# Fitting a minibinder to a tyrosine recombinase

The target, a tyrosine-type recombinase/integrase from Actinomycetota: MTAARRPVRRLRPVREEVPRLREAIDAFLAQPDLAPSSRRSYAQTLGRLRDAVGADRPLKQLGARELERAAREAWGALAPATWNRHVATLRSFSSFCSRRGWLDGAMADGLQRRRAPADRTKAIPDDLLERLWRRDDVAVREKALWRLLYETAARAQEVLSLDVSDVDLDNRRARVRSKGGDTDWLHLQTGSARLLPRLVAGRSRGPVFLAARRPAPARTPATADLCPYTGRARLSYRRAEEIFSAVSGGWTLHQLRHSALTHLAEADVSLPLLMAKSRHTSLRSLQRYARPGPEAVAKLTAEHDRERRRR

The starting binder, 63 residues long: DEDDEDFEEFEDNKEALEKRFKKGMKKIKKAGFKDLEKGLSNMQIESIEDFELLKKWFPQYFN

Structure prediction before any mutation:
Amino acid sequence: MTAARRPVRRLRPVREEVPRLREAIDAFLAQPDLAPSSRRSYAQTLGRLRDAVGADRPLKQLGARELERAAREAWGALAPATWNRHVATLRSFSSFCSRRGWLDGAMADGLQRRRAPADRTKAIPDDLLERLWRRDDVAVREKALWRLLYETAARAQEVLSLDVSDVDLDNRRARVRSKGGDTDWLHLQTGSARLLPRLVAGRSRGPVFLAARRPAPARTPATADLCPYTGRARLSYRRAEEIFSAVSGGWTLHQLRHSALTHLAEADVSLPLLMAKSRHTSLRSLQRYARPGPEAVAKLTAEHDRERRRR
Amino acid sequence: DEDDEDFEEFEDNKEALEKRFKKGMKKIKKAGFKDLEKGLSNMQIESIEDFELLKKWFPQYFN
């Protein structure tokens, strides 16, 4: 039998025409048994798919490889739980369309669930971070900010508040002020040490991280938040977050800090050292990083005391 | 349990918890444990649960 032979019976008795993507999404969302919260969540996911593929795309022409590519581009860099939520929606939509005879039921088979961490951690995996570091379409300002946050585990506000005069490139450190008015130092690693000179570009005063444009006259900030060389203002936390979220596909600056602390804890860095590096003010915030158990912390404390007494 | 309620009200006194915290910090400083001293220097002890974590993690210094 050649592939040209045709079956004598019709296996799709109900639907005579295959809709465009928009119409299929509307029909899916109109199902009477969808809870309002589910409908909103599904609409968000399928709206992103519609925008990526084209609302007027005939559904018949939407192949499994195109669906997989669109999903990876939209959500592939996000946490496994977020990825799994979107994949579940796409699978549900695919099944709905298949029941109506509009699609081959295999369209979503290429969309695999990912294992979520047991505590639903939001740490960025090392391979995703490496891809972020290697991007050549990202300005040096962003790369320096993200590297510095990751390497120091500092809060984004601490890093964004840096002035050029706080950066000591010769000794690979940057001064920050603690809440009590005392000074502290962030220690630069290789990535930050390479990127910061390029960003500072010979400036000696003003904010390290600058917004792309001069502020409007009505919005001119205090002199301490202006670059005396360019007139540009200190980069705001909100703008820095918007840029990182857009480039990373939904990650936050806090997740860079969380990833740094998680990876240090996984490398068996002691809790006292991790606490000194992170500058947390809340012990409860640290519990998620203190996992190996209290016994490991108590052991490190006892070993420090033994070394002290031998002196 | 009624004794626990009385102690719970007393132990929720933020000033009393801070006094116990500062006492432990003095022990840490005398021990020369620089990483722990620095790590705890910014901590705010606002509840009994916070202090119970200190006792659990660093029992040599907090009672």
């Amino acid at each position: 039998m050649t592939a040209a032979r045709r079956p004598v019976r019709r296996l799709r008795p109900v639907r005579e025409e295959v809709p465009r993507l928009r119409e299929a999404i509307d029909a899916f969302l109109a199902q009477p048994d969808l809870a309002p919260s589910s409908r909103r969540s599904y609409a968000q996911t399928l709206g992103r798919l519609r925008d990526a593929v084209g609302a007027d795309r005939p559904l018949k022409q939407l192949g499994a490889r195109e669906l997989e590519r669109a999903a990876r581009e939209a959500w592939g860099a996000l946490a496994p739980a977020t990825w799994n939520r979107h994949v579940a929606t796409l699978r549900s939509f695919s099944s709905f369309c298949s029941r109506r005879g509009w699609l081959d039921g295999a369209m979503a088979d290429g969309l695999q669930r990912r294992r979520a961490p047991a505590d639903r951690t939001k740490a960025i995996p090392d391979d995703l971070l490496e891809r972020l570091w290697r991007r050549d379409d990202v300005a040096v300002r962003e790369k320096a900010l993200w590297r510095l946050l990751y390497e120091t585990a500092a809060r984004a506000q601490e890093v964004l508040s840096l002035d050029v005069s706080d950066v000591d490139l010769d000794n690979r450190r940057a001064r920050v002020r603690s809440k009590g008015g005392d000074t502290d130092w962030l220690h630069l690693q290789t990535g930050s040490a390479r990127l910061l000179p390029r960003l500072v570009a010979g400036r000696s005063r003003g904010p390290v991280f600058l917004a792309a444009r001069r502020p409007a006259p009505a919005r001119t900030p205090a002199t301490a938040d202006l670059c005396p060389y360019t007139g540009r203002a200190r980069l705001s936390y909100r703008r820095a977050e918007e840029i990182f979220s857009a480039v990373s596909g939904g990650w936050t600056l806090h997740q860079l800090r969380h990833s740094a602390l998680t990876h240090l804890a996984e490398a068996d860095v002691s809790l006292p050292l991790l606490m000194a590096k992170s500058r947390h003010t809340s012990l409860r915030s640290l519990q998620r990083y203190a996992r190996p158990g209290p016994e490991a912390v108590a052991k490190l404390t006892a070993e420090h005391d033994r070394e002290r007494r031998r002196r | 349990d009624e004794d626990d309620e009385d102690f719970e009200e007393f132990e929720d006194n933020k000033e009393a918890l801070e006094k116990r915290f500062k006492k432990g910090m003095k022990k840490i400083k005398k021990a020369g444990f620089k990483d722990l001293e620095k790590g705890l220097s910014n901590m705010q002890i606002e509840s009994i649960e916070d202090f119970e974590l200190l006792k659990k993690w660093f029992p040599q210094y907090f009672n």

The site centered on the target's stretch from Leu271 to Ala290: two helical segments joined by a loop. The binder's second helix lay against Pro272, Met275 and Ala276, its Met43 and Gln44 followed the loop, and Trp57 and neighboring leucines in its third helix gathered around the target's Leu283.

Nothing was measured in a lab, so every structure and outcome here is a computed prediction.

## Mutant 1

Lysine in place of Leu54 and isoleucine in place of Gln60 gave a weaker predicted binder than the starting design, the first baseline. Leu54 had rested on the target's Leu283, and Gln60 on its Thr301. The mutant could not be placed reliably. A charge beside Leu283 may have been costly, but neither change was tested alone.

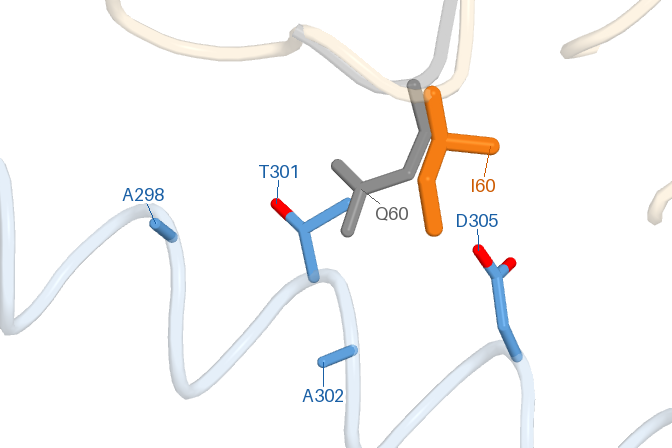
Isoleucine in place of Gln60, overlaid on the earlier pose near target Thr301 and Asp305, with the old side chain gray, the new one orange and target residues blue. The close-ups each come from a single predicted structure, whose polar contacts are dashed; the text counts only contacts that most of the models share.

## Mutant 2

Tryptophan in place of Gln44, with valine in place of Lys56, was predicted to be very detrimental. Gln44 had made a backbone hydrogen bond with the target's Thr281, while Lys56 had touched its Pro294. No dependable pose emerged. Tryptophan can make the same backbone bond, so its bulk or the shortening at position 56 may have been responsible.

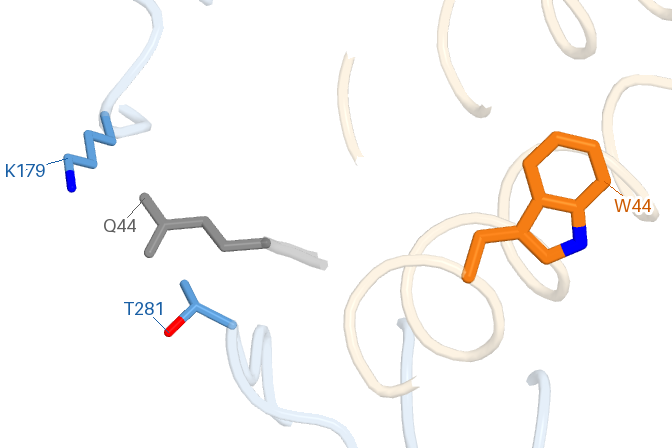
Tryptophan in place of Gln44, overlaid on the earlier pose near target Lys179 and Thr281.

## Mutant 3

Phenylalanine in place of Asn42: a much worse binder, by prediction. The asparagine had only grazed the target's Ser178, Arg279, His280 and Thr281. The mutant's position was uncertain, leaving no contacts to explain why the ring fared poorly in this sequence.

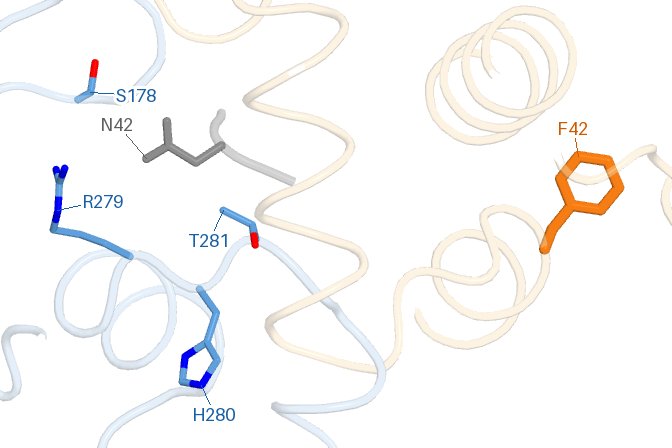
Phenylalanine in place of Asn42, overlaid on the earlier pose near target Ser178, Arg279, His280 and Thr281.

## Mutant 4

With alanine in place of Gly32 and lysine in place of Asp35, predicted affinity fell sharply. Gly32 had brushed the target's His304 and Arg308, and Asp35 had leaned on its Pro272 and Leu273. No clear binding mode remained. A stiffer loop or a reversed charge near this arginine-rich target could each have hurt.

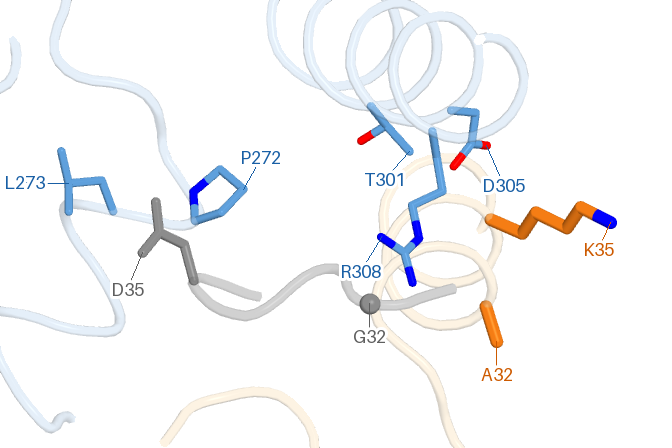
Alanine in place of Gly32 and lysine in place of Asp35, overlaid on the earlier pose near target Pro272, Leu273 and Arg308.

## Mutant 5

Leucine in place of Phe33 and proline in place of Gln44 undermined the modelled interaction. Phe33 had reached the target's Pro272, Thr301 and His304. The new pose was unreliable, but proline lacks an amide hydrogen and restricts the chain, so it may have disturbed the backbone pairing with the target's Thr281.

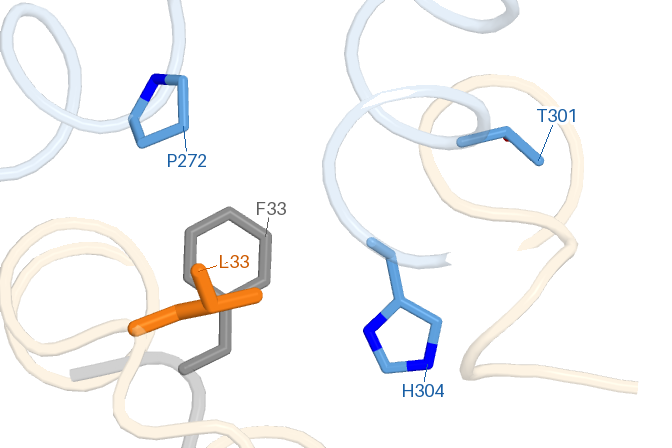
Leucine in place of Phe33, with target Pro272, Thr301 and His304.

## Mutant 6

For tryptophan in place of Gly32 with phenylalanine in place of Met43, the computed verdict was much worse. Flexible Met43 had lain along the target's His280 through Leu283, and Gly32 had made only glancing contact. The mutant found no convincing pose, and either large ring might have caused crowding.

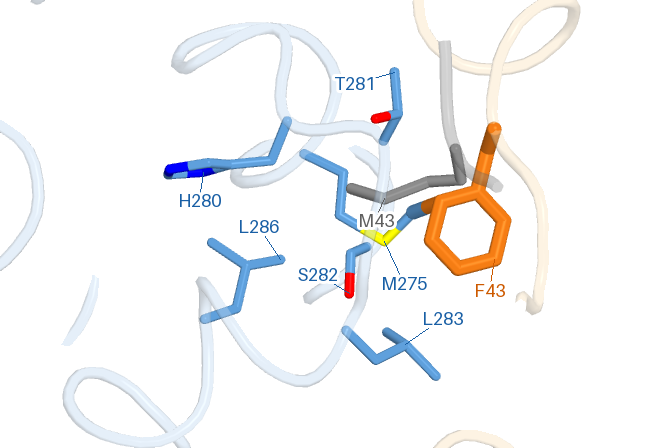
Phenylalanine in place of Met43, with target Met275 and the stretch from His280 to Leu283.

## Mutant 7

Isoleucine in place of Met43 made a stronger predicted binder and became the baseline. It kept the methionine's contacts with the target's Thr281 and Leu283, gave up His280 and Ser282, and added Met275. A compact, branched side chain seemed to suit the space between the target's hydrophobic Met275 and Leu283. The gain came even though the binder's Phe33 and Tyr61 left the target's Thr301 and its Phe58 left Val297.

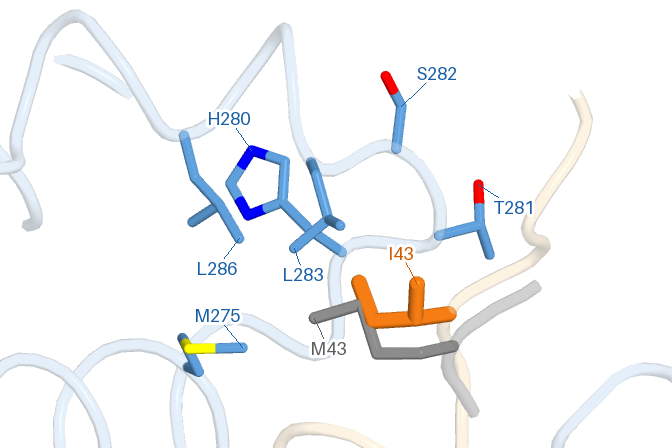
Isoleucine in place of Met43, with target Met275, Thr281 and Leu283.

## Mutant 8

Serine in place of Ala31 and phenylalanine in place of Ile43 were predicted to harm binding badly. Ala31 had no stable contact, whereas Ile43 had bridged the target's Met275 and Leu283. No trustworthy pose resulted. This second setback with a ring at position 43 suggested limited room, though both involved another change.

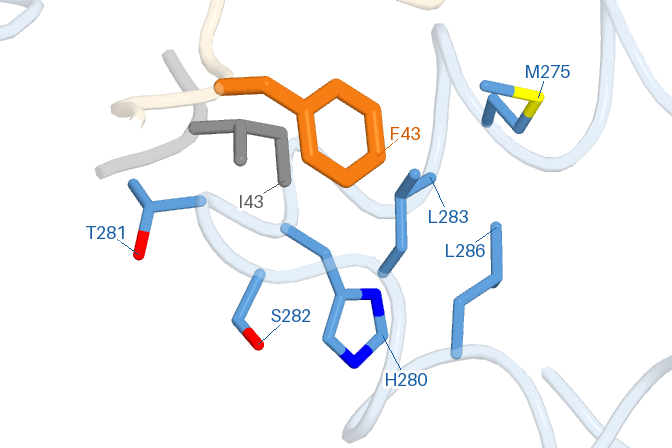
Phenylalanine in place of Ile43, with target Met275, Thr281 and Leu283.

## Mutant 9

Methionine in place of Trp57: a worse predicted binder. The broad tryptophan ring had covered the target's Leu271, Leu283, Leu286, Gln287 and Ala290, and methionine kept only Leu283. The binder shifted, and its Phe58 lost the target's Leu271 and Pro272. New contacts from binder Ile43 to target Ser282 and binder Gln60 to target Asp305 did not compensate. A slender chain apparently could not cover this largely hydrophobic patch.

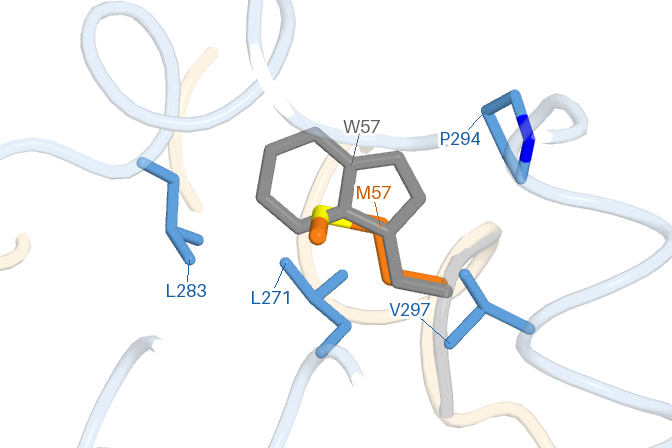
Methionine in place of Trp57, with the old binder overlaid on the new pose near target Leu271 and Leu283.

## Mutant 10

When valine went in place of Gly39, computed affinity dropped steeply. The glycine had sat in the second helix, just touching the target's Met275 and Ala276. The mutant had no reliable placement. Having no side chain probably let the helix approach more closely than valine allowed.

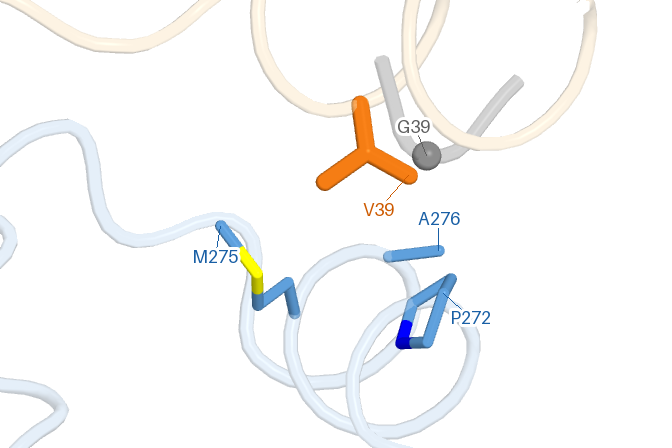
Valine in place of Gly39, with target Pro272, Met275 and Ala276.

## Mutant 11

With glutamate in place of Ala31 and asparagine in place of Gln60, the predicted interaction was severely undermined. Neither original residue had a consistent target contact in the baseline, and the mutant's pose was uncertain, so the contacts did not explain the loss.

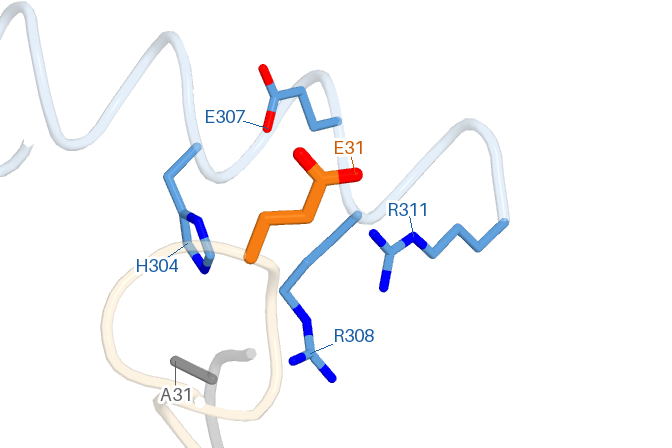
Glutamate in place of Ala31, overlaid on the earlier pose near target His304, Arg308 and Arg311.

## Mutant 12

Leucine in place of Gly24 plus phenylalanine in place of Asn42 was, in a word, better in the prediction, and both joined the baseline. Where asparagine had skimmed the surface, the ring settled against the target's Ser178 and Arg279. The pose moved, and the binder's Asp50 traded a salt bridge with the target's Arg284 for contact with Leu283.

Position 24 had no steady target contact before or after, though leucine favors a helix more than glycine does. Since Phe42 alone had fared badly in mutant 3, it may have needed Leu24, Ile43 or both.

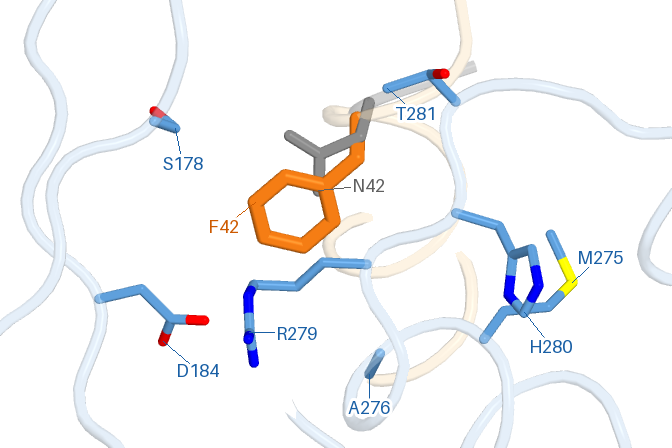
Phenylalanine in place of Asn42, with target Ser178 and Arg279.

## Mutant 13

The mutant with glutamine in place of Asp6 and valine in place of Leu36 was a far weaker predicted binder. Asp6 had no regular partner, while Leu36 had rested on the target's Pro272. No pose could be trusted. Valine's shorter reach and the loss of a negative charge were both plausible causes.

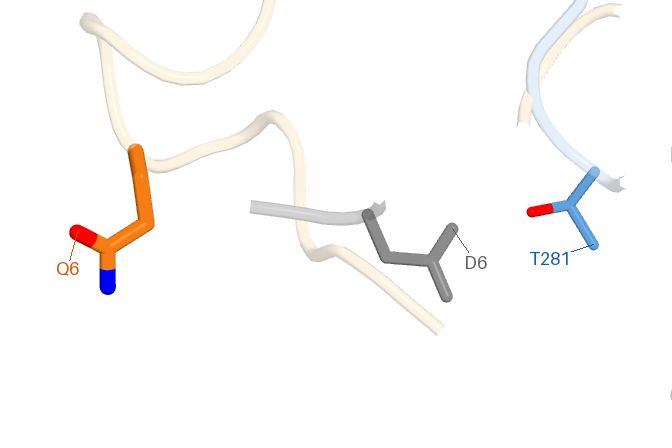
Glutamine in place of Asp6, overlaid on the earlier pose near target Thr281.

## Mutant 14

Asparagine in place of Phe33 and lysine in place of Glu46 were predicted to benefit binding, and both were carried forward. By then Phe33 had no steady target contact, and asparagine only brushed the target's Pro272. Position 46 had no steady contact in either form.

The binder shifted, however: its Glu5 and Glu11 formed salt bridges with the target's Arg155 and Arg284, respectively, and its Ser47 hydrogen-bonded to Arg284. The benefit therefore looked indirect, and could not be assigned to either change.

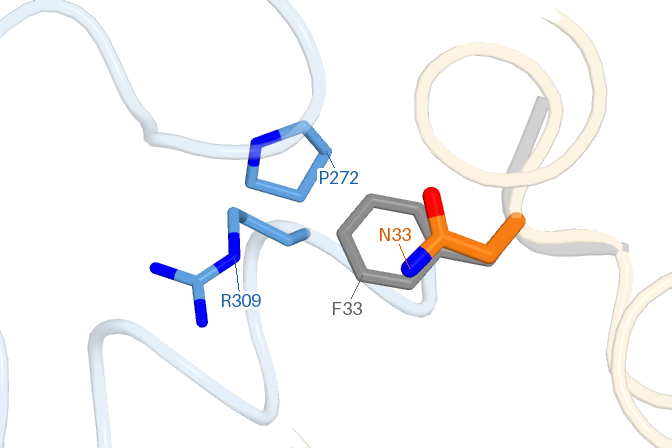
Asparagine in place of Phe33, with the old binder overlaid on the new pose near target Pro272 and Arg309.

## Mutant 15

Valine in place of Gly39 with glutamate in place of Gln60: a far worse binder, as modelled. Valine pressed on the target's Met275 and Ala276, but the binder's Asp35 and Leu36 both lost the target's Pro272, and Asp35 also lost Leu273. Position 60 remained without a steady partner, and new contacts from the binder's Glu5 and Asp6 did not make up the loss. Taken with mutant 10, this suggested that valine wedged the helix away.

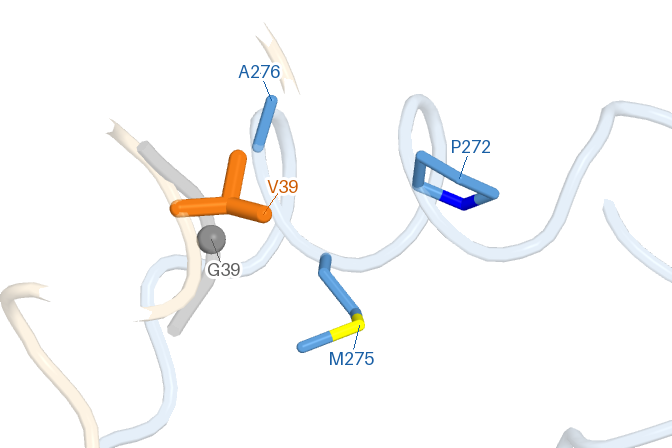
Valine in place of Gly39, with target Pro272, Met275 and Ala276.

## What this target wants

The best design was mutant 14, carrying Leu24, Asn33, Phe42, Ile43 and Lys46. It was predicted to bind far better than the start, with a confidently modelled interface.

Its sequence: DEDDEDFEEFEDNKEALEKRFKKLMKKIKKAGNKDLEKGLSFIQIKSIEDFELLKKWFPQYFN

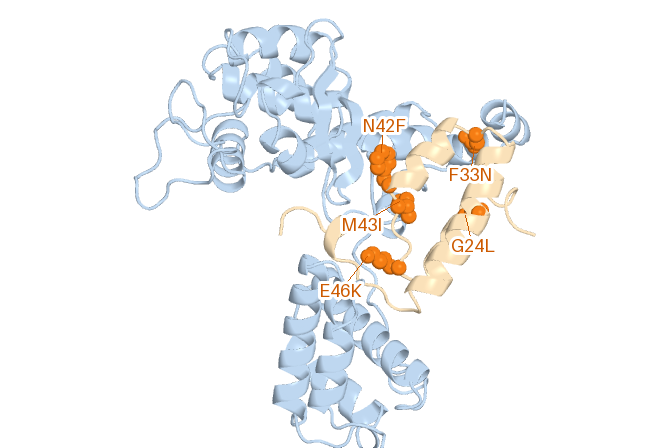
The final complex, with the target pale blue, the binder pale orange and side chains that differ from the start as orange spheres.

The predictions favored a hydrophobic core over the target's Leu271, Pro272, Met275 and Leu283: a broad aromatic at binder position 57, isoleucine at 43 and glycine at 39, supported by Leu36, Leu40, Leu53, Leu54 and Phe58. Beside the core, the binder's Gln44 paired its backbone with the target's Thr281, and Phe42 met the target's Arg279, though that ring was favored only alongside Leu24 and Ile43.

Around the edge, the model placed acidic side chains against the target's arginines. The binder's Glu5 paired with Arg155 and Arg257, Glu11 with Arg113, and Glu8, Glu11, Glu49 and Asp50 with Arg284. The binder's Lys38 supplied the opposite charge for the target's Asp184.

The predictions argued most clearly against valine at 39 and methionine at 57. Less certainly, because these came in pairs, they disfavored phenylalanine at 43, proline or tryptophan at 44, valine at 36, and lysine at 35 or 54.